# A nanobody against a Methanobacterium HEAT repeat protein

The target is a PBS lyase HEAT domain repeat-containing protein from Methanobacterium, or possibly one domain of it: MEMDEKDVAGLIENLNDPDWDVRNYIADILVKIGEPAINPLIKALKNDDLDIRMEAARVLGRIGNKKALTPLIGALKDEDVNFRKQAASAINKIIDKGTVPK

The starting binder is a nanobody of 120 residues: QVQLQESGGGSVQAGGSLRLSCVASGSTSNIILTDWYRQAPGKQRELVAGILINGDTRYGDFVKGRFTISRDNAKNTVYLQMDSLKPEDTAVYYCAATVLLSEDDYETYWGHGTQVTVSS

Here is the predicted structure of the unmutated complex.
């Protein structure tokens, strides 16, 4: 199941849709794409649009791939408190997915 | 490598308070998340509270404002203040620290646990 980089970038650029249902639908598609969406989503963590940054962090947390961990830790330094909280939530989700008690 | 030592457990009457401590030693500079988990007999382990490297905190739904996680970086210690304790809080409480090993890799280290017993 191969996705064109252009198609993924287009989905990401619409993560700021004013309609909550449209944002969730796009986010669900990106999660189902999985690995191919990770690097474009990591890039979106630096987008000028706050809504895109927040949704990128949320989707990366849902994918749960540890590749996003260091970029999300970097996002914890962002000026926007809501984006920092979303990045923290994503980090927690990634770590929880891999955590096993000994 | 990180070693964790919990302390502060014990027996208390319902409505009472306890403060748990988790002291980290070893290569502590790369700890990105410290959590408290608990496990009661016959139950699955569950998250109690966590504190992320930037200070953001999280709590299990059952906490409902009764517990507070905090951190003293100078002492490499994370605390769990437990107020308004109930008999259902009776469990072994574990500290867990997640350490970033490299850009794409992490590992979680666990303490041996401290018993909390709340009597009605």
């Amino acid at each position: 199941m191969e996705m064109d980089e252009k198609d993924v970038a287009g989905l990401i650029e619409n993560l700021n849709d004013p309609d909550w249902d449209v944002r969730n639908y796009i986010a669900d598609i990106l999660v189902k794409i999985g690995e191919p969406a990770i690097n474009p989503l990591i890039k979106a963590l630096k987008n000028d649009d706050l809504d895109i940054r927040m949704e990128a962090a949320r989707v990366l947390g849902r994918i749960g791939n540890k590749k996003a961990l260091t970029p999300l830790i970097g996002a914890l330094k962002d000026e926007d408190v809501n984006f920092r909280k979303q990045a923290a939530s994503a980090i927690n989700k990634i770590i929880d997915k891999g955590t096993v008690p000994k | 490598q990180v070693q964790l030592q919990e302390s502060g457990g014990g027996s208390v009457q319902a409505g009472g308070s306890l403060r748990l401590s988790c002291v980290a030693s070893g290569s502590t500079s790369n700890i990105i998340l410290t959590d408290w988990y608990r496990q009661a007999p016959g139950k699955q382990r569950e998250l109690v509270a966590g504190i992320l490297i930037n200070g953001d905190t999280r709590y299990g739904d059952f906490v409902k404002g009764r517990f507070t996680i905090s951190r003293d970086n100078a002492k490499n210690t994370v605390y769990l203040q437990m107020d308004s304790l109930k008999p259902e809080d009776t469990a072994v409480y574990y500290c867990a620290a997640t350490v970033l090993l490299s850009e794409d890799d992490y590992e979680t280290y666990w303490g041996h646990g401290t018993q909390v017993t709340v009597s009605s």

Numbering runs sequentially along each chain, without an antibody scheme. Every structure and every change in binding here comes from a computer model, and none is measured.

The site lies on the target's C-terminal helices and the tail that follows. Its hydrophobic residues include Leu69, Ile73, Leu76, Ala88, Ile91 and Ile95, bordered by polar ones such as Lys66, Thr70, Asn92 and Asp96. The binder's CDR1 sits against target Ile73 and Ile95, CDR2 stretches from Leu76 to Asp96, and CDR3 reaches toward Lys66.

Each variant makes one or more swaps in the binder and is compared with the baseline, the best design so far.

## The hydrophobic face

We begin in CDR2 with p.Asn54Val, which is predicted to diminish binding sharply. The original asparagine rests against the target's Leu76, while the variant has no reliable docked position. Valine might seem a natural partner for leucine, but its branching close to the backbone may sit badly in this loop.

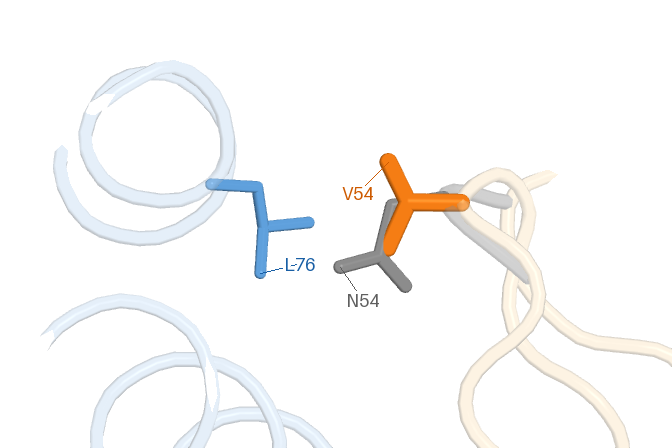
Close-up of p.Asn54Val near target Leu76, with the old side chain gray, the new one orange and target residues blue. Dashes in these pictures mark polar contacts in a single prediction; the discussion ignores those that don't recur across predictions.

In CDR1, p.Leu33His is expected to hurt. Histidine keeps leucine's contact with the target's Ile95 and adds a hydrogen bond to Asn92, but the binder's Tyr106 loses its own contact with Ile95. The new bond may not make up for that lost packing.

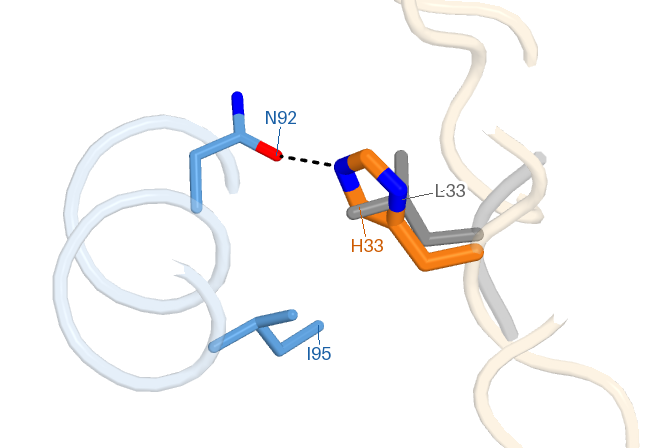
Close-up of p.Leu33His with target Asn92 and Ile95.

Combining p.Ile32Val, p.Leu100Gly and p.Glu103Asn gives a much poorer predicted binder, which the model cannot place with confidence. In the baseline, Ile32 lies against the target's Ile73 and Ile95, Leu100 grazes Thr70 and Ile73, and Glu103 hydrogen bonds to Thr70. All three side chains shrink, and glycine may loosen CDR3, but we cannot single out one cause.

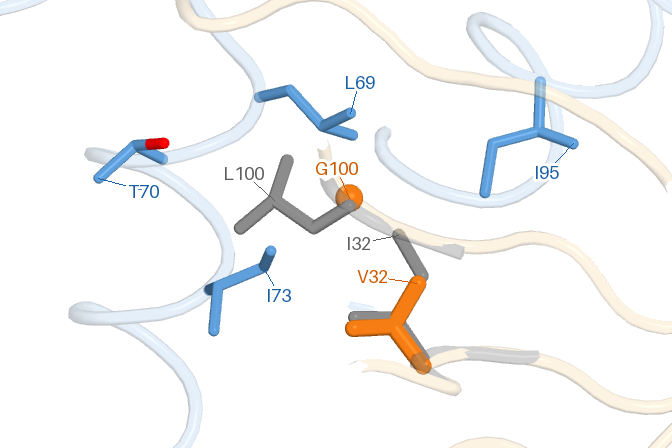
Close-up of p.Ile32Val and p.Leu100Gly, laid onto the earlier pose, with target Leu69, Thr70, Ile73 and Ile95.

Next come p.Leu52Val, p.Thr98Ile and p.Tyr106Leu, together expected to hurt badly. No dependable pose emerges. The binder's Leu52 normally covers the target's Leu76, Ala88 and Ile91, and its Thr98 meets Ile95. Tyr106 spans target Lys66, Leu69 and Ile95 and hydrogen bonds to the backbone of Ile94. The replacements are all hydrophobic, so shape or the missing hydroxyl groups may matter.

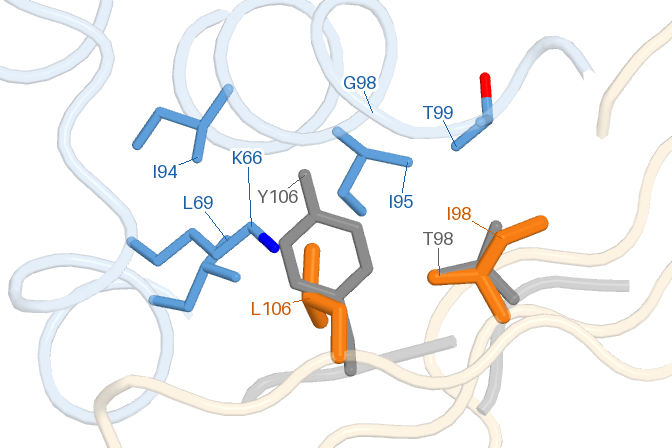
Close-up of p.Tyr106Leu and p.Thr98Ile with target Lys66, Leu69, Ile94 and Ile95.

## CDR3 and its surroundings

On its own, p.Leu100Phe is predicted to diminish binding greatly. Leucine only brushes the target's Thr70 and Ile73, and with phenylalanine the docking becomes uncertain. Perhaps the ring crowds the interface or reshapes the loop.

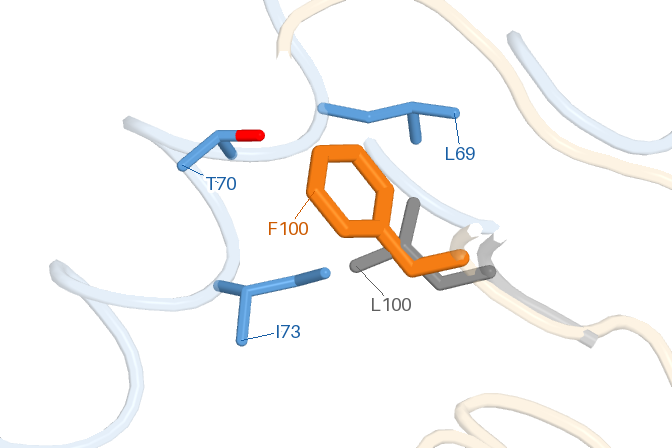
Close-up of p.Leu100Phe with target Leu69, Thr70 and Ile73.

Two positions along, p.Ser102Ala is predicted to boost binding. Serine hardly reaches the target's Thr70, and alanine makes no lasting contact, so the effect is probably indirect. The binder's Leu100 now settles against target Ile73, Arg58 hydrogen bonds to Asn92, and Tyr106 bonds to the backbone of Asp96, although Leu52 loses target Leu76 and Ile91. This variant becomes the baseline.

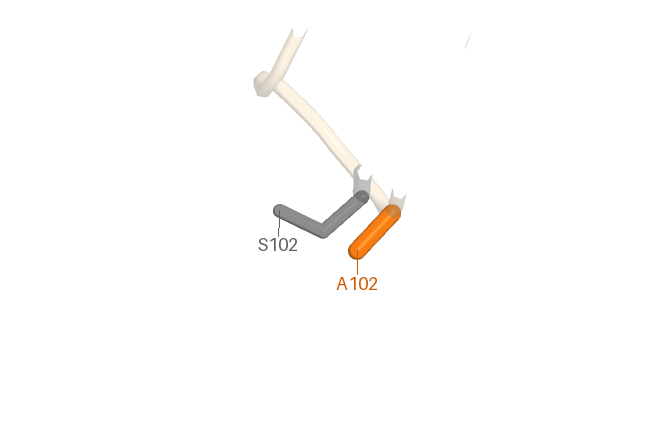
Close-up of p.Ser102Ala, with no target residue near enough to be drawn.

With p.Thr108Glu we get a far poorer predicted binder and no trustworthy pose. Threonine sits just within reach of the target's Asp96 and Lys97. A glutamate could be repelled by the aspartate, though it could equally pair with the lysine, so the contacts leave the cause open.

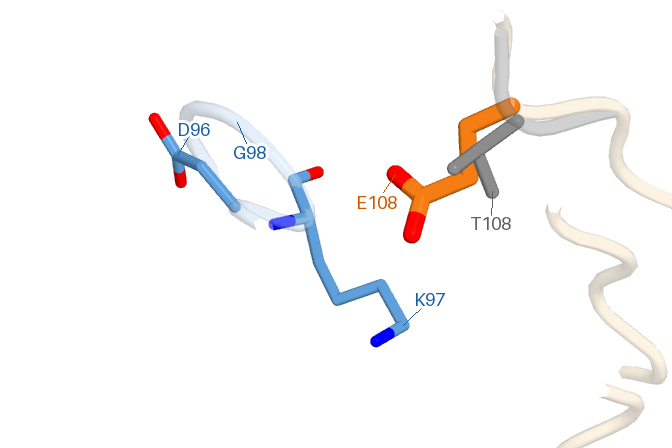
Close-up of p.Thr108Glu, laid onto the earlier pose, with target Asp96, Lys97 and Gly98.

The set p.Asp56Phe, p.Asp104Ala and p.Asp105Arg is expected to hurt. In CDR2, Phe56 lies against the target's Arg84, Lys85 and Ala88, where aspartate made only glancing contact. In CDR3, Ala104 gives up the packing against target Lys67, and Arg105 loses the salt bridge to Lys66. The pose shifts, trading contacts with target Lys97 and Val100 for ones with Ile95 and Asp96. Removing acids beside two lysines plausibly costs something, but these swaps are not separated.

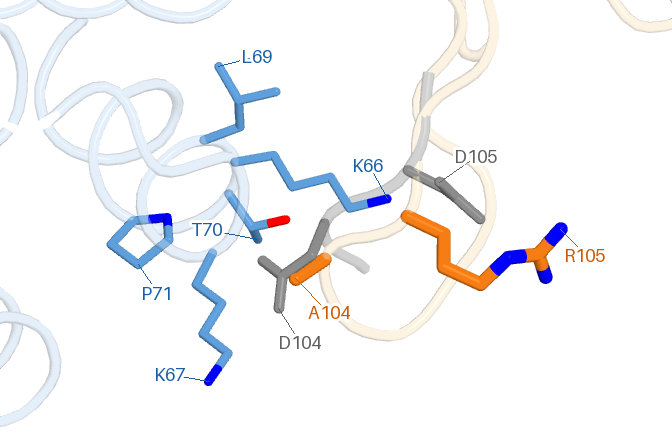
Close-up of p.Asp104Ala and p.Asp105Arg with target Lys66, Lys67 and Thr70.

Together, p.Leu33Phe, p.Glu103Pro and p.Tyr106Lys are predicted to diminish binding severely, and the model finds no convincing placement. Leu33 and Glu103 make only light contact in this baseline, whereas Tyr106 leans on the target's Leu69 and Ile95. Putting a charge on that hydrophobic surface is one suspect, and constraining CDR3 with proline is another.

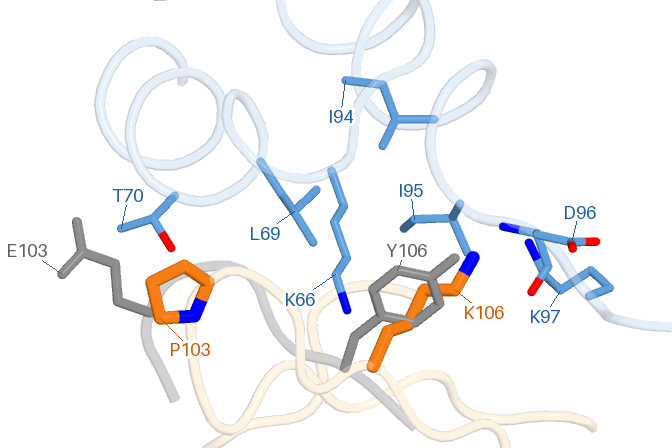
Close-up of p.Tyr106Lys and p.Glu103Pro, laid onto the earlier pose, with target Leu69, Thr70, Ile95 and Asp96.

## CDR1 and CDR2 around target Leu76 and Ala88

The swap p.Asp35Phe, in CDR1, makes a poorer predicted binder. Aspartate forms a salt bridge with the target's Lys97, while phenylalanine meets Ile73 and Leu76 in a different pose altogether. The ring finds hydrophobic partners, but apparently at the expense of a better overall arrangement.

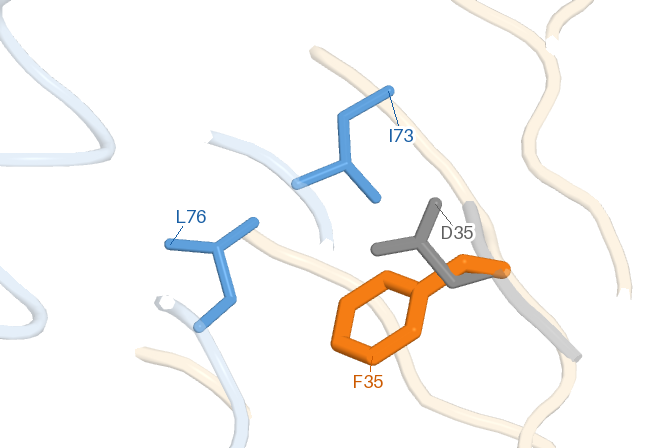
Close-up of p.Asp35Phe, with the old binder laid onto the new pose, beside target Ile73 and Leu76.

Back in CDR2, p.Asn54Phe is expected to help. Phenylalanine keeps the contact with the target's Leu76 and extends to Lys77; unlike valine, it offers reach without branching next to the backbone. The pose shifts, so that binder Leu33 meets target Ile95, Arg58 pairs with Asp96, and Tyr106 touches Thr99, while contacts with target Lys97 and Val100 go. The baseline now carries both Ala102 and Phe54.

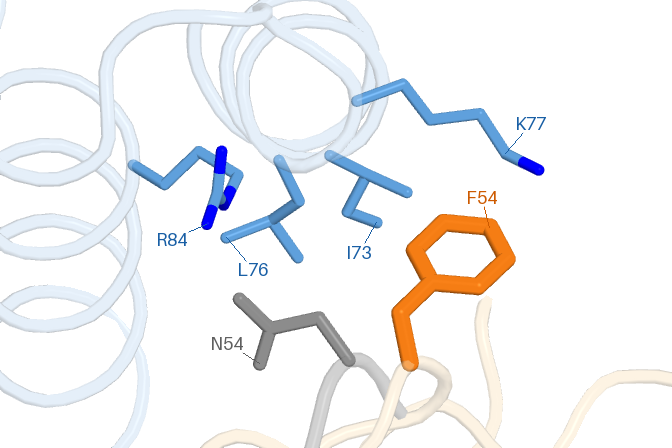
Close-up of p.Asn54Phe with target Ile73, Leu76, Lys77 and Arg84.

Nearby, p.Asp56Thr is predicted to diminish binding. Both side chains touch the target's Ala88, so the local contact explains little. Elsewhere the binder regains its hold on target Lys97, but loses packing on Ile95 and Pro101 and the salt bridge from its Arg58 to Asp96. That exchange may be unfavorable.

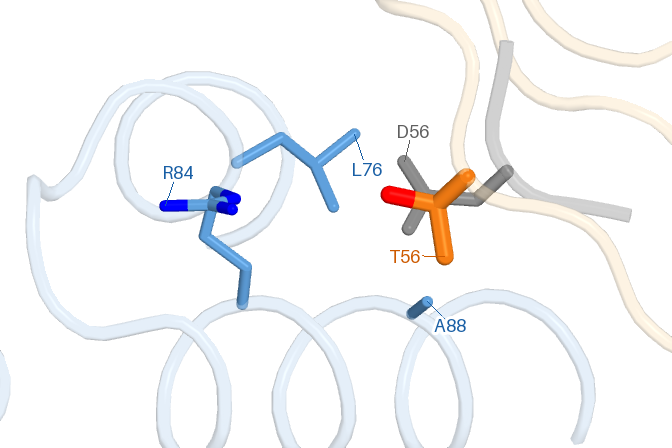
Close-up of p.Asp56Thr with target Leu76, Arg84 and Ala88.

Now take p.Leu33Arg, p.Phe54Asn and p.Asp56Phe, which yield a better predicted binder. Arg33 still lies along the target's Ile95, while its charged tip hydrogen bonds to Asn92 and forms a salt bridge with Asp96. Phe56 covers target Ala88 along with Arg84 and Lys85, whose long side chains can support a ring. The restored Asn54 keeps target Leu76 but lets go of Lys77. Credit belongs to the combination, which joins Ala102 in the new baseline.

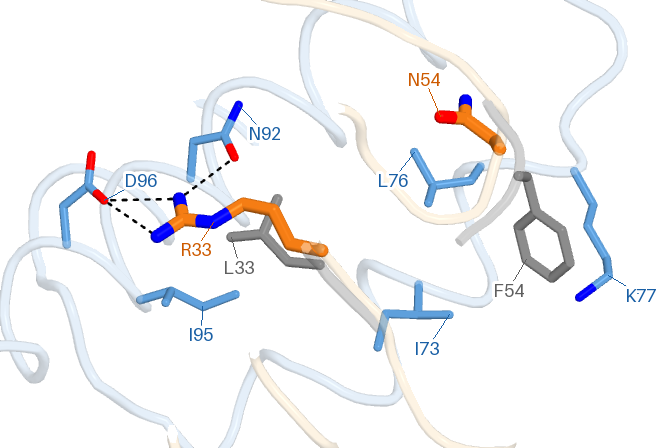
Close-up of p.Leu33Arg and p.Phe54Asn with target Leu76, Lys77, Asn92, Ile95 and Asp96.

In the same loop as Phe56, p.Leu52Phe is expected to hurt. The ring keeps the target's Ala88 and Ile91 but trades Leu76 for Asn92, and the binder's Phe56 loses Ala88. Despite new hydrogen bonds from binder Asn54 and Arg58, leucine seems to fit this space better.

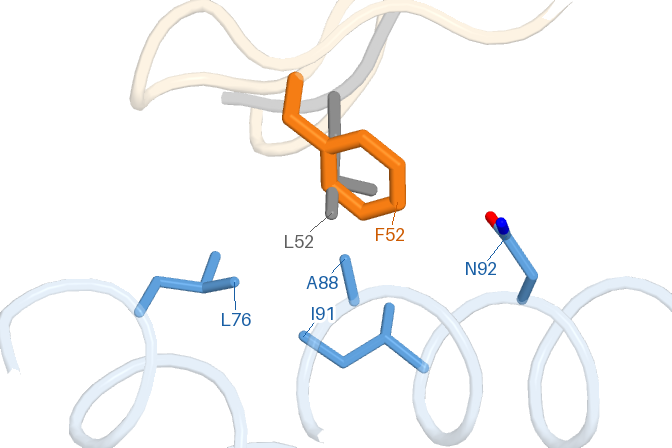
Close-up of p.Leu52Phe with target Leu76, Ala88, Ile91 and Asn92.

## The polar rim

A variant carrying p.Arg58Ser, p.Asp104Trp and p.Tyr106Gln is a poorer predicted binder. Ser58 loses the salt bridge to the target's Asp96. Trp104 lies against target Lys66 and Lys67 but lacks aspartate's hydrogen bonds to Thr70. Gln106 retains a hydrogen bond to the backbone of target Ile95, yet gives up packing on Leu69, Ile95 and Gly98. The binder's Asp105 also parts from target Lys66, so several losses could contribute.

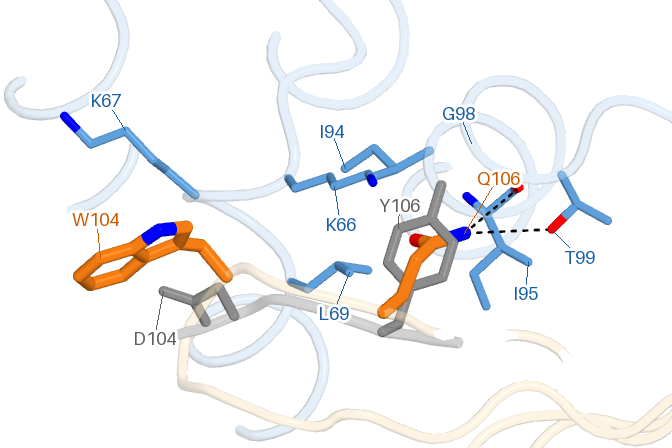
Close-up of p.Tyr106Gln and p.Asp104Trp with target Lys66, Lys67, Leu69 and Ile95.

When p.Arg33Ser, p.Leu52Gly and p.Asp104Asn come together, they are expected to hurt greatly, and the pose is left unresolved. Serine is too short to replace arginine across the target's Asn92, Ile95 and Asp96. Glycine removes the side chain covering target Leu76, Ala88 and Ile91, and asparagine removes a negative charge beside Lys67. Any of these could matter.

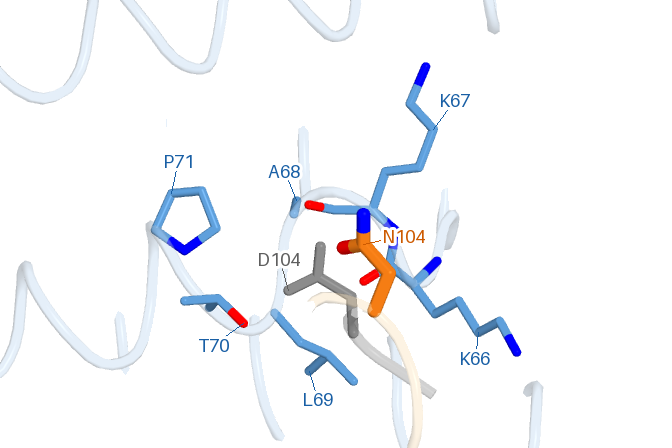
Close-up of p.Asp104Asn with target Lys66, Lys67 and Thr70.

The conservative p.Arg58Lys is predicted to diminish binding. Like arginine, lysine touches the target's Asn92 and pairs with Asp96, though the binder's Tyr106 loses its packing on target Ile95. The local contacts do not explain the drop, but arginine's broader tip may hold the interface in a better position.

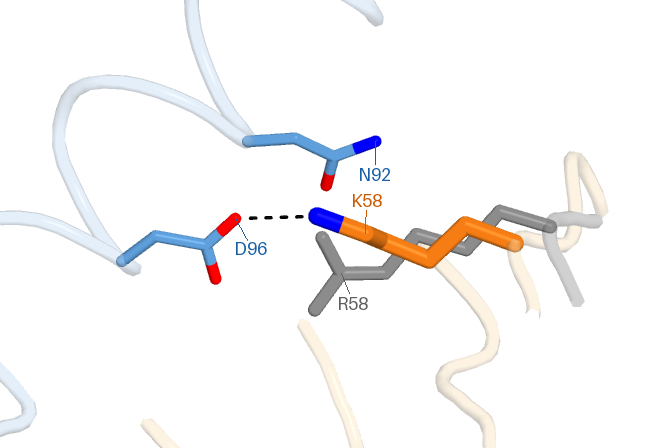
Close-up of p.Arg58Lys with target Asn92 and Asp96.

At the same position, p.Arg58Gln is expected to hurt. Neutral glutamine stays against the target's Asn92 but cannot form the salt bridge with Asp96. Binder Phe56 also loses target Arg84 and Lys85, and Arg45 loses Lys102. Taken with the lysine result, this suggests that both charge and shape count here.

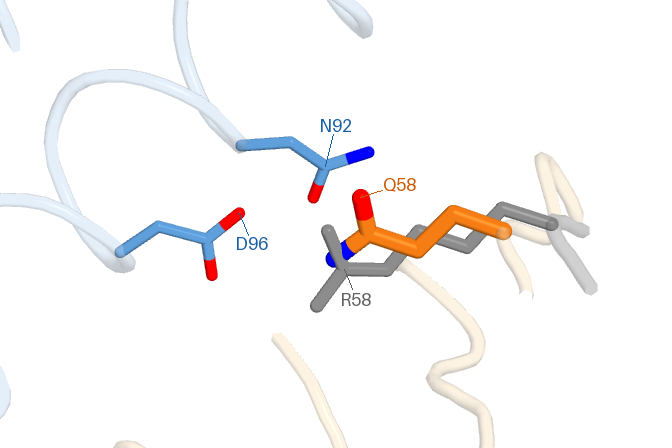
Close-up of p.Arg58Gln with target Asn92 and Asp96.

## What the target wants

The best design carries p.Leu33Arg, p.Asp56Phe and p.Ser102Ala. It is a far better predicted binder than the start, and the model is confident in its interface.

Its sequence is: QVQLQESGGGSVQAGGSLRLSCVASGSTSNIIRTDWYRQAPGKQRELVAGILINGFTRYGDFVKGRFTISRDNAKNTVYLQMDSLKPEDTAVYYCAATVLLAEDDYETYWGHGTQVTVSS

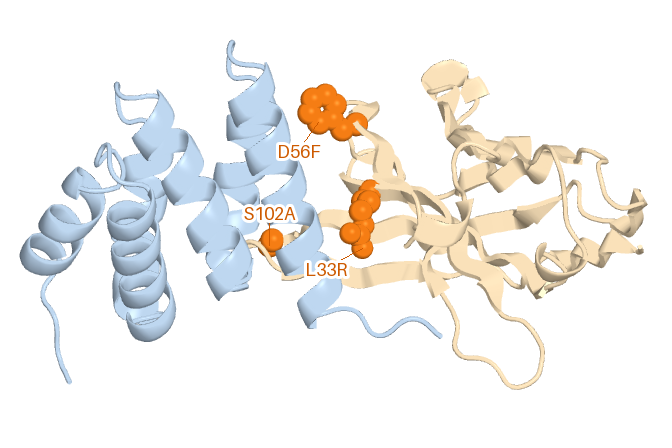
The whole final complex, with the target pale blue, the binder pale orange and side chains that differ from the start as orange spheres.

The predictions favor a well-fitted hydrophobic center. The binder's Ile32, Thr98 and Tyr106 gather around target Ile95, with the tyrosine also covering Leu69 and bonding to the backbone. Leucine is preferred over phenylalanine at position 52, facing target Leu76, Ala88 and Ile91. Position 54 accommodates asparagine or phenylalanine, and a ring at 56 lies across target Arg84, Lys85 and Ala88, though its benefit is seen only in combination.

Around that center, the predictions favor complementary charges: arginines at binder positions 33 and 58 toward target Asn92 and Asp96, and aspartates at 104 and 105 toward Lys66, Lys67 and Thr70. Arginine at 58 has the most direct support, since neither lysine nor glutamine matches it. Within CDR3, alanine is preferred over serine at 102, apparently for its effect on neighboring residues.

The model argues against valine at 54, histidine at 33, threonine at 56, glutamate at 108 and phenylalanine at 35 or 100. Every variant that replaces Tyr106 also fares worse, though always alongside other swaps. A new contact is favored only when the rest of the interface can accommodate it.